# Mutational analysis of a minibinder against a deaminase-like protein

The target was the putative deoxycytidylate deaminase-like protein from Tenebrionidae.

Target sequence: MNSSDNKLAKTNGLCLSVKNEKRSDYLEWDEYFMAMTFLELRRGAPGHNNNAAIILNQRKIIISMANSCLDTNKHELHTSHAEYKALQKIQEGNVMYTTSFPCDKCAEAIAQAGIKEIVFYQNNTDDNIAKELCDKYGITYRQFNTKKKRIELDFSQFCDD

Starting binder sequence: DEELADFILMMALLAQALATPPLLEHIRSMRERARYEARDLSEASRRRIERIFDRLEELARAQ

Computed backbone of the complex, before any changes:
């Protein structure tokens, strides 16, 4: 065991924790990307029906992140949804992670952008129109599932005095 | 701008928690995004962000 963590403890002014012990709760890739999606959700303004989405390319690089900023004095058009906003100005998108399953119009936009897979946390809709559209366009979708009930993040490693 | 710095710090913390060590490519991609998002912040804030990513790249290389 080469504990390179001890060699990396010297950081000027940064409080990154470099413990020489392995965590028992490391994240898998799905857990990591879904956690990143929930971080994007927390960046958004509080409100009803908030959502967030991220898009990866084929190399698992996050190329877009967006949240819904529901300033809802008007009809909720799909163009204000996180999925639609994340699709703007991207190329070579492959996988979308989203906190809620997309609506039907966002599913069409997802297909048009060439996204191949959707990983969603929850589905708050009672109908299957968006799922049928995904089936029609050959987009796979799967609900995020994890055996972890919680993961602990210790911010003291990043700037605690 | 403090909220943006905190968001970037949380992203860095999550990357450190991956079971598979993050590829240097992933960290560099995050770094370029953070530079773009922080381009209009103060020089002090941008330097803090650079130091965070310097540290993450060191950890990734050591694995």
């Amino acid at each position: 065991m080469n504990s390179s963590d001890n060699k990396l403890a010297k950081t000027n002014g940064l409080c990154l924790s470099v413990k020489n012990e392995k965590r028992s709760d490391y994240l898998e890739w799905d857990e990591y990307f879904m956690a990143m999606t929930f971080l994007e959700l927390r960046r958004g303004a509080p409100g009803h029906n908030n959502n967030a989405a991220i898009i990866l390319n084929q190399r698992k690089i996050i190329i877009s992140m967006a949240n819904s900023c529901l300033d809802t004095n008007k009809h909720e058009l799909h163009t204000s949804h996180a999925e639609y906003k994340a699709l703007q100005k991207i190329q070579e998108g492959n996988v979308m992670y989203t906190t809620s399953f997309p609506c039907d119009k966002c599913a069409e936009a997802i297909a048009q952008a060439g996204i191949k897979e959707i990983v969603f946390y929850q589905n708050n809709t009672d109908d299957n129109i968006a799922k049928e559209l995904c089936d029609k366009y050959g987009i796979t979708y799967r609900q995020f599932n994890t055996k972890k009930k919680r993961i602990e993040l210790d911010f003291s490693q990043f700037c605690d005095d | 701008d403090e909220e943006l710095a905190d968001f970037i710090l949380m992203m860095a913390l999550l990357a450190q928690a991956l079971a598979t060590p993050p590829l240097l490519e992933h960290i560099r991609s995050m770094r370029e995004r953070a530079r773009y998002e922080a381009r209009d912040l103060s020089e002090a804030s941008r330097r803090r962000i650079e130091r965070i990513f310097d540290r993450l790249e060191e950890l990734a290389r050591a694995q």

All structures and outcomes described here were predicted computationally, and none was measured.

## Round 1: methionine 11 to arginine

Binder methionine 11, in the first helix, was mutated to arginine. Its original contacts were unknown, because the starting design could not be placed reliably on the target. The mutant ranked far better and became the incumbent. Arg11 lay against target Met36, despite the nearby positive charge of target Arg43. Arginine may have suited this site because its long stem can cover a nonpolar neighbour while its tip stays solvated.

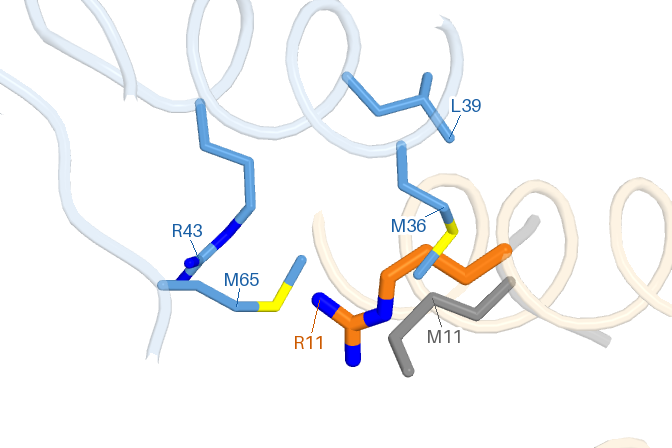
Methionine 11 (gray) to arginine (orange), with target Met36, Leu39, Arg43 and Met65 in blue. Here and below, any dashes link polar atoms that lie close in one sampled model; the text goes by what most predictions agree on, which may be fewer bonds.

## Round 2: glutamine 16 to asparagine

Binder glutamine 16, which hydrogen-bonded to target Gln157, was shortened to asparagine. Predicted binding was essentially unchanged, and the incumbent was kept. Asn16 made the same hydrogen bond, suggesting that either amide could reach this partner.

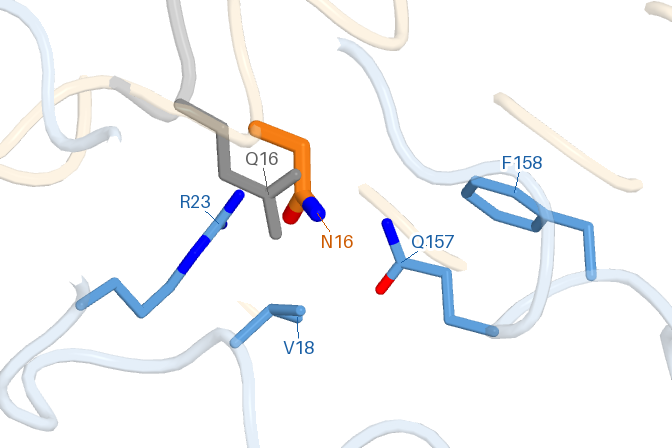
Glutamine 16 to asparagine, with target Arg23, Gln157 and Phe158.

## Round 3: leucine 13 to valine and glutamine 16 to tyrosine

This round changed binder leucine 13 to valine and glutamine 16 to tyrosine. Leu13 had rested on target Leu153, Phe155 and Phe158, while Gln16 bonded to target Gln157. The pair underperformed in silico and was dropped.

Val13 kept the same partners, and binder Leu14 gained contact with target Leu153. Tyr16 lay against target Gln157 and Phe158, exchanging the earlier hydrogen bond for a backbone-mediated one with target Arg23. Looser packing by valine or the loss of the amide could have been responsible, but the two were not separated.

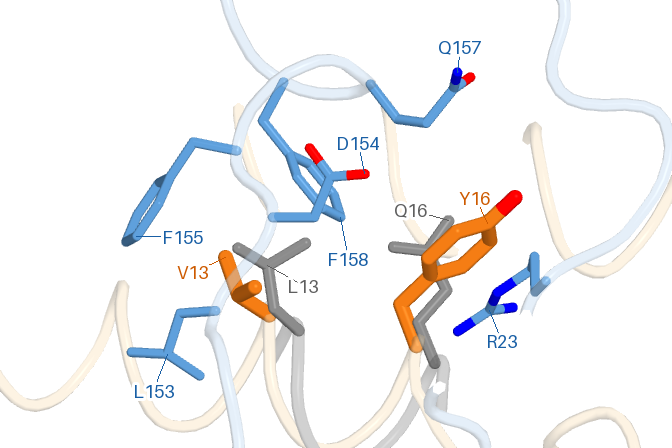
Leucine 13 to valine and glutamine 16 to tyrosine, with target Arg23, Leu153, Phe155, Gln157 and Phe158.

## Round 4: leucine 14 to serine

Binder leucine 14, seated among target Tyr32, Ala35, Met36 and Leu39, was mutated to serine. This was predicted to weaken binding greatly, so the incumbent stood. No dependable binding mode remained, probably because a small polar side chain could not fill this hydrophobic site.

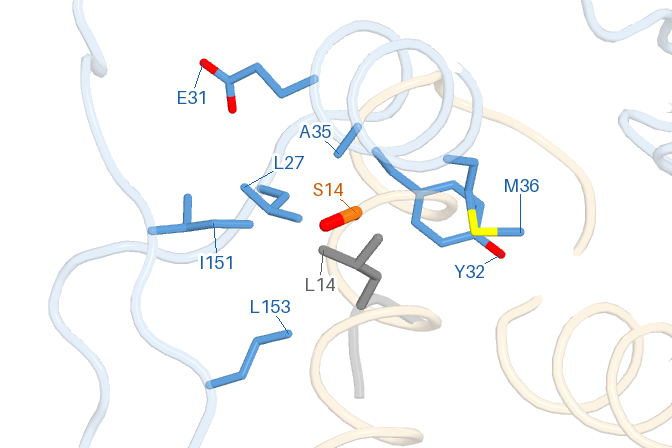
Leucine 14 to serine, superimposed on the incumbent's pose, with target Tyr32, Ala35, Met36 and Leu153.

## Round 5: glutamate 3 to arginine and alanine 19 to glycine

Binder glutamate 3 was changed to arginine, and alanine 19 to glycine. Glu3, early in the first helix, had no persistent target contact, whereas Ala19, in the following loop, shared a backbone-to-backbone hydrogen bond with target Leu27. The double mutant was predicted to bind more tightly, and both mutations joined Arg11 in the incumbent.

Arg3 hydrogen-bonded to the backbone of target Arg42 and Arg43, and Gly19 preserved the bond to Leu27. Contact with target Leu39 passed from binder Leu14 to Arg11. Carbonyls at the end of a helix are good partners for arginine, which may explain the gain, although a contribution from glycine could not be excluded.

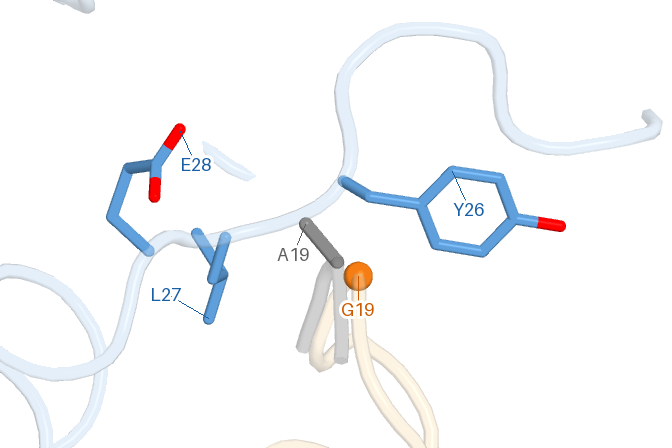
Alanine 19 to glycine, with target Tyr26, Leu27 and Glu28.

## Round 6: serine 29 to glutamine

In the binder's second helix, serine 29, which only grazed target Ile61 and Ile62, was mutated to glutamine. The variant ranked worse and was set aside. Gln29 made fuller contact with Ile61, so the contacts offered no clear explanation, though pressing a polar amide against a nonpolar side chain may have carried a cost.

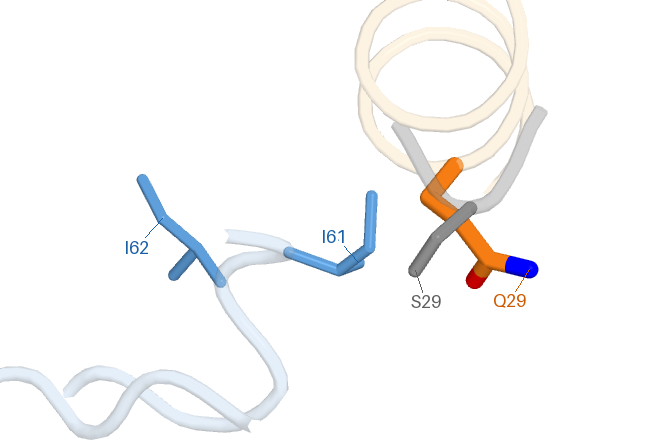
Serine 29 to glutamine, with target Ile61 and Ile62.

## Round 7: leucine 14 to tyrosine

Binder leucine 14, now touching target Tyr32, Ala35, Met36 and Leu153, was mutated to tyrosine. The mutant was predicted to bind far more weakly and was not kept. Tyr14 exchanged Met36 for target Leu39, the binder shifted, and binder Leu13 lost contact with Leu153. Together with the serine result, this suggested a site that needed a nonpolar side chain of about leucine's size.

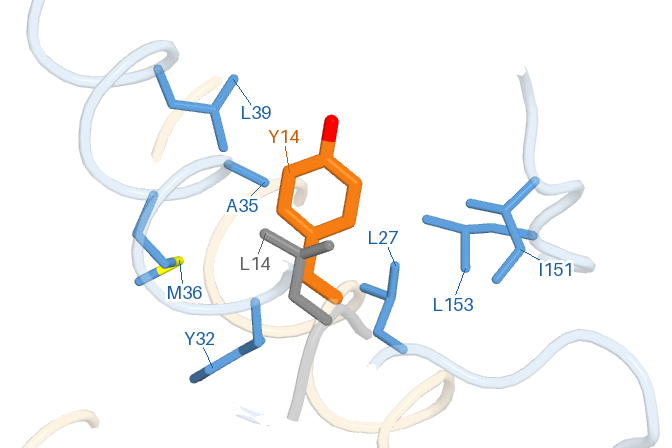
Leucine 14 to tyrosine, with target Tyr32, Ala35, Met36, Leu39 and Leu153.

## Round 8: alanine 17 to leucine and proline 22 to asparagine

Binder alanine 17 was changed to leucine, and proline 22 to asparagine. Ala17, at the end of the first helix, had touched target Leu27 and shared a backbone hydrogen bond with it. Pro22, in the loop, had brushed target Trp29. The combination ranked far worse, leaving the incumbent in place. The binder no longer adopted a well-defined position. Crowding near Leu27 or a loop loosened by the loss of proline might have contributed.

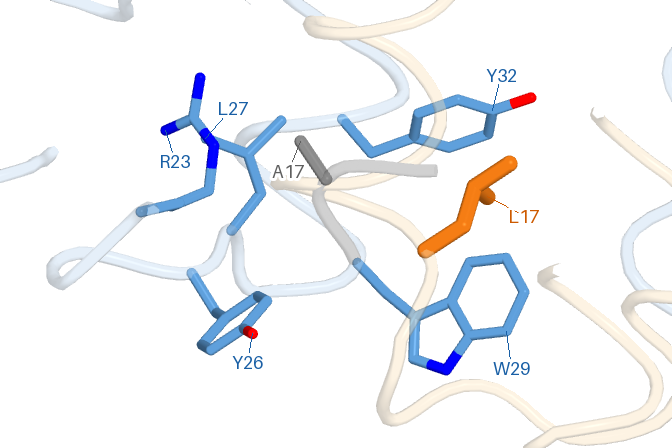
Alanine 17 to leucine, superimposed on the incumbent's pose, with target Tyr26, Leu27, Trp29 and Tyr32.

## Round 9: aspartate 6 to asparagine and phenylalanine 7 to isoleucine

In the binder's first helix, aspartate 6 was mutated to asparagine and phenylalanine 7 to isoleucine. Asp6 had no lasting target contact, while Phe7 lay across target Leu39, Arg42 and Arg43. Together the mutations were expected to hurt binding severely, and neither was adopted. The modelled complex was too uncertain to show contacts or reveal which change mattered.

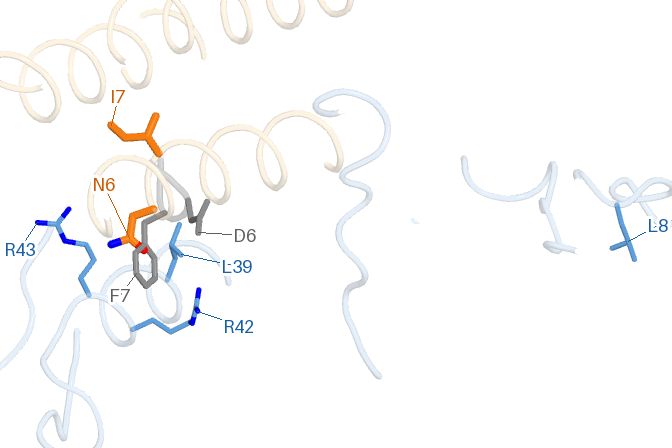
Aspartate 6 to asparagine and phenylalanine 7 to isoleucine, with target Leu39, Arg42 and Arg43.

## Round 10: phenylalanine 7 to aspartate

Binder phenylalanine 7, still on target Leu39, Arg42 and Arg43, was next mutated to aspartate. The variant underperformed by a wide margin in silico and was discarded. Asp7 formed a salt bridge with Arg42 and touched Arg43, but lost Leu39, which binder Leu14 picked up. The charge pair apparently could not replace nonpolar coverage of Leu39 and the arginine stems.

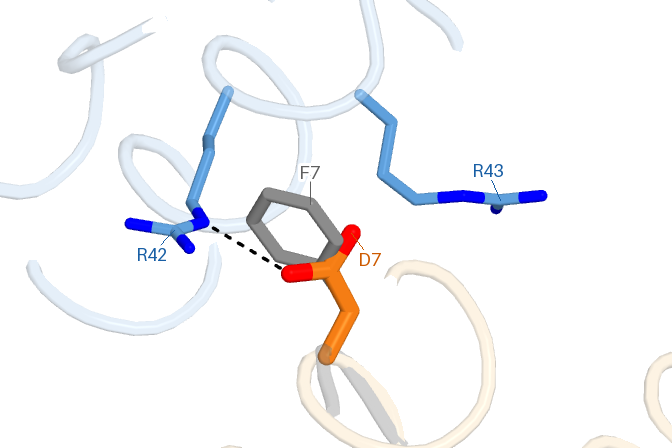
Phenylalanine 7 to aspartate, with the incumbent superimposed on the new pose beside target Arg42 and Arg43.

## Round 11: leucine 23 to arginine

Binder leucine 23, a loop residue in marginal contact with target Arg59, was mutated to arginine. The change was predicted to strengthen binding and was added to the incumbent. Binder Arg23 hydrogen-bonded to the backbone of Arg59, which a leucine side chain cannot do, and this plausibly outweighed repulsion between the neighbouring positive charges. Elsewhere, target Leu39 returned from binder Arg11 to Leu14.

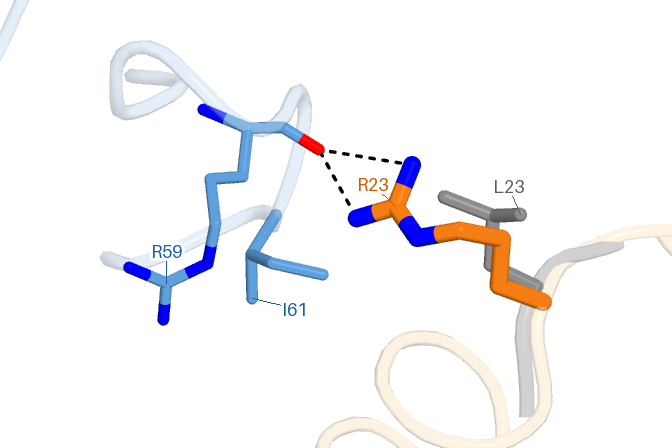
Leucine 23 to arginine, with target Arg59 and Ile61.

## Round 12: leucine 18 to arginine

In the same binder loop, leucine 18, nestled against target Leu27, Trp29 and Tyr32, was mutated to arginine. Predicted binding was much weaker, and the incumbent was retained. Arg18 still touched both aromatic residues but hydrogen-bonded to the Leu27 backbone in place of packing against that residue. Binder Gly19 lost its own bond to Leu27, and binder Ala15 lost contact with Tyr32. The charged group seemed to have disrupted a hydrophobic patch and competed with an existing backbone pairing.

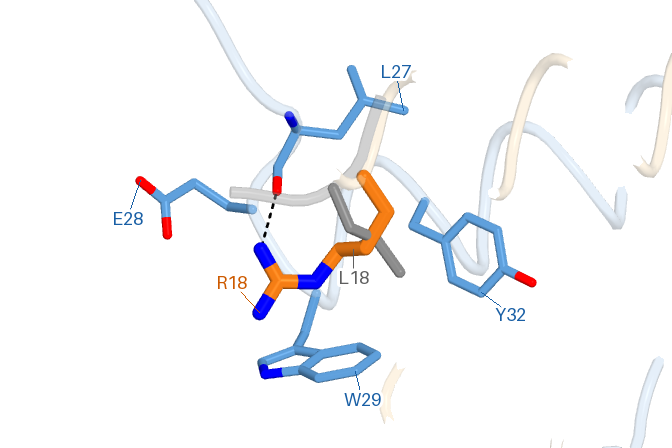
Leucine 18 to arginine, with target Leu27, Glu28, Trp29 and Tyr32.

## Round 13: alanine 17 to leucine and proline 22 to glutamate

Binder alanine 17 to leucine was combined this time with proline 22 to glutamate. Ala17 had packed and paired backbones with target Leu27, and Pro22 had skimmed target Trp29. The variant ranked worse and was not carried forward.

Leu17 kept both interactions with Leu27. Binder Glu22, Thr20 and His26 settled against Trp29, and binder Leu56 reached target Phe158. However, binder Leu18 lost Leu27, binder Glu25 lost target Ile61, and the charge of binder Arg23 no longer lay near target Arg59. The added contacts may have come at the expense of a better loop arrangement, though neither mutation was tested alone.

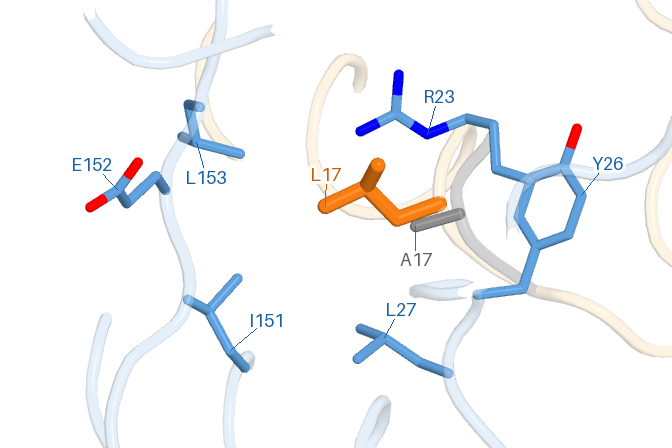
Alanine 17 to leucine, with target Tyr26, Leu27, Ile151 and Leu153.

## Round 14: phenylalanine 7 to isoleucine

Binder phenylalanine 7, which covered target Leu39, Arg42 and Arg43, was mutated to isoleucine on its own. The mutant ranked about level with the incumbent, which was kept. Ile7 held both arginines but not Leu39, and binder Glu37 gained a salt bridge with Arg43.

Nonpolar character therefore appeared to matter more here than an aromatic ring or the Leu39 contact. The result also pointed to aspartate 6 to asparagine, or the combination, as the problem in round 9, although the incumbent had since changed.

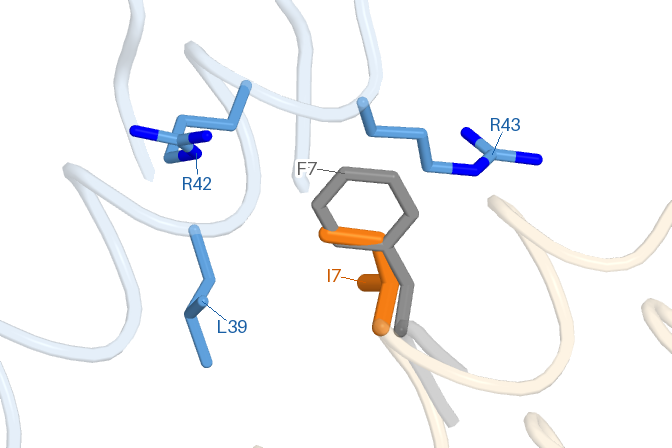
Phenylalanine 7 to isoleucine, with target Leu39, Arg42 and Arg43.

## Round 15: methionine 10 to arginine and leucine 14 to valine

Binder methionine 10 was changed to arginine, and leucine 14 to valine. Met10 had touched target Leu39, Leu153 and Phe155, and Leu14 had sat among target Tyr32, Ala35, Met36, Leu39 and Leu153. The pair was expected to hurt binding greatly and was rejected. No reliable placement of the binder emerged. A charge within the hydrophobic face, or a shorter side chain less suited to a helix, could each have been responsible.

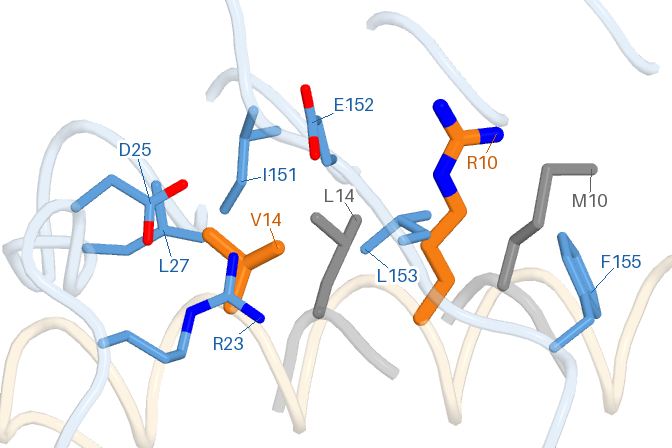
Methionine 10 to arginine and leucine 14 to valine, superimposed on the incumbent's pose, with target Leu27, Ile151, Leu153 and Phe155.

## Round 16: alanine 17 to phenylalanine

Binder alanine 17, packed against and backbone-bonded to target Leu27, was mutated to phenylalanine. The incumbent outperformed this variant in silico and was retained. Phe17 preserved both interactions and reached target Leu153, while binder Arg33 gained a hydrogen bond to the backbone of target Ile63. Against this, binder Phe7 lost target Leu39, binder Leu18 lost Leu27, and binder Arg11 lost a salt bridge with target Glu40. As in the leucine variants, extra bulk here probably disturbed the fit elsewhere.

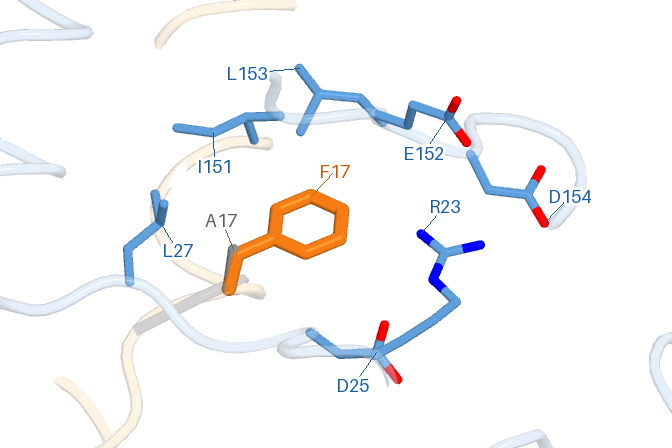
Alanine 17 to phenylalanine, with target Leu27, Ile151 and Leu153.

## The best design and what the predictions favored

The best design carried glutamate 3 to arginine, methionine 11 to arginine, alanine 19 to glycine and leucine 23 to arginine. It ranked far better than the start, and its interface was predicted with confidence.

Final binder sequence: DERLADFILMRALLAQALGTPPRLEHIRSMRERARYEARDLSEASRRRIERIFDRLEELARAQ

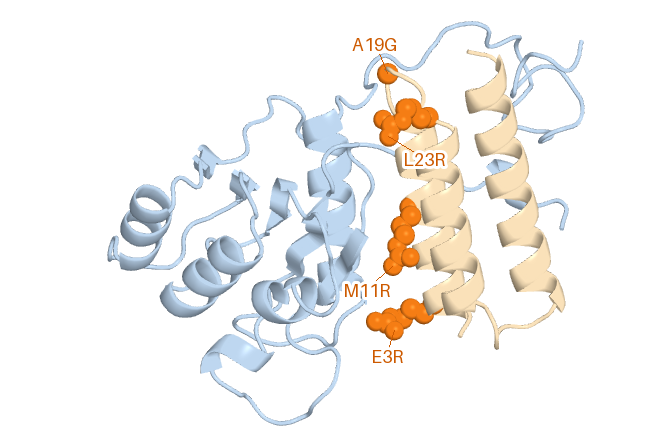
The final complex, with the target in pale blue, the binder in pale orange and the mutated side chains as orange spheres.

The predictions favored a hydrophobic face on the binder's first helix, where Met10, Leu13 and Leu14 covered target Tyr32, Ala35, Met36, Leu39, Leu153, Phe155 and Phe158. Leucine was preferred at binder positions 14 and 18, and position 7 accepted either phenylalanine or isoleucine. Small residues at positions 17 and 19 accompanied backbone pairing with target Leu27, and either amide at position 16 reached target Gln157.

Around this core, the predictions favored arginine at binder position 11, beside target Met36 and Glu40, and at position 23, where it reached the backbone of target Arg59. Binder Arg3, bonded to the backbone of target Arg43, was favored too, but was tested only with Gly19.

They disfavored charge at binder positions 7 and 18, serine or tyrosine at 14, bulk at 17 and glutamine at 29. Replacing binder Asp6, Met10, Leu13 or Pro22 was disfavored only in paired mutations, so those warnings were less certain. New contacts tended not to help when they displaced the existing hydrophobic packing or backbone pairing.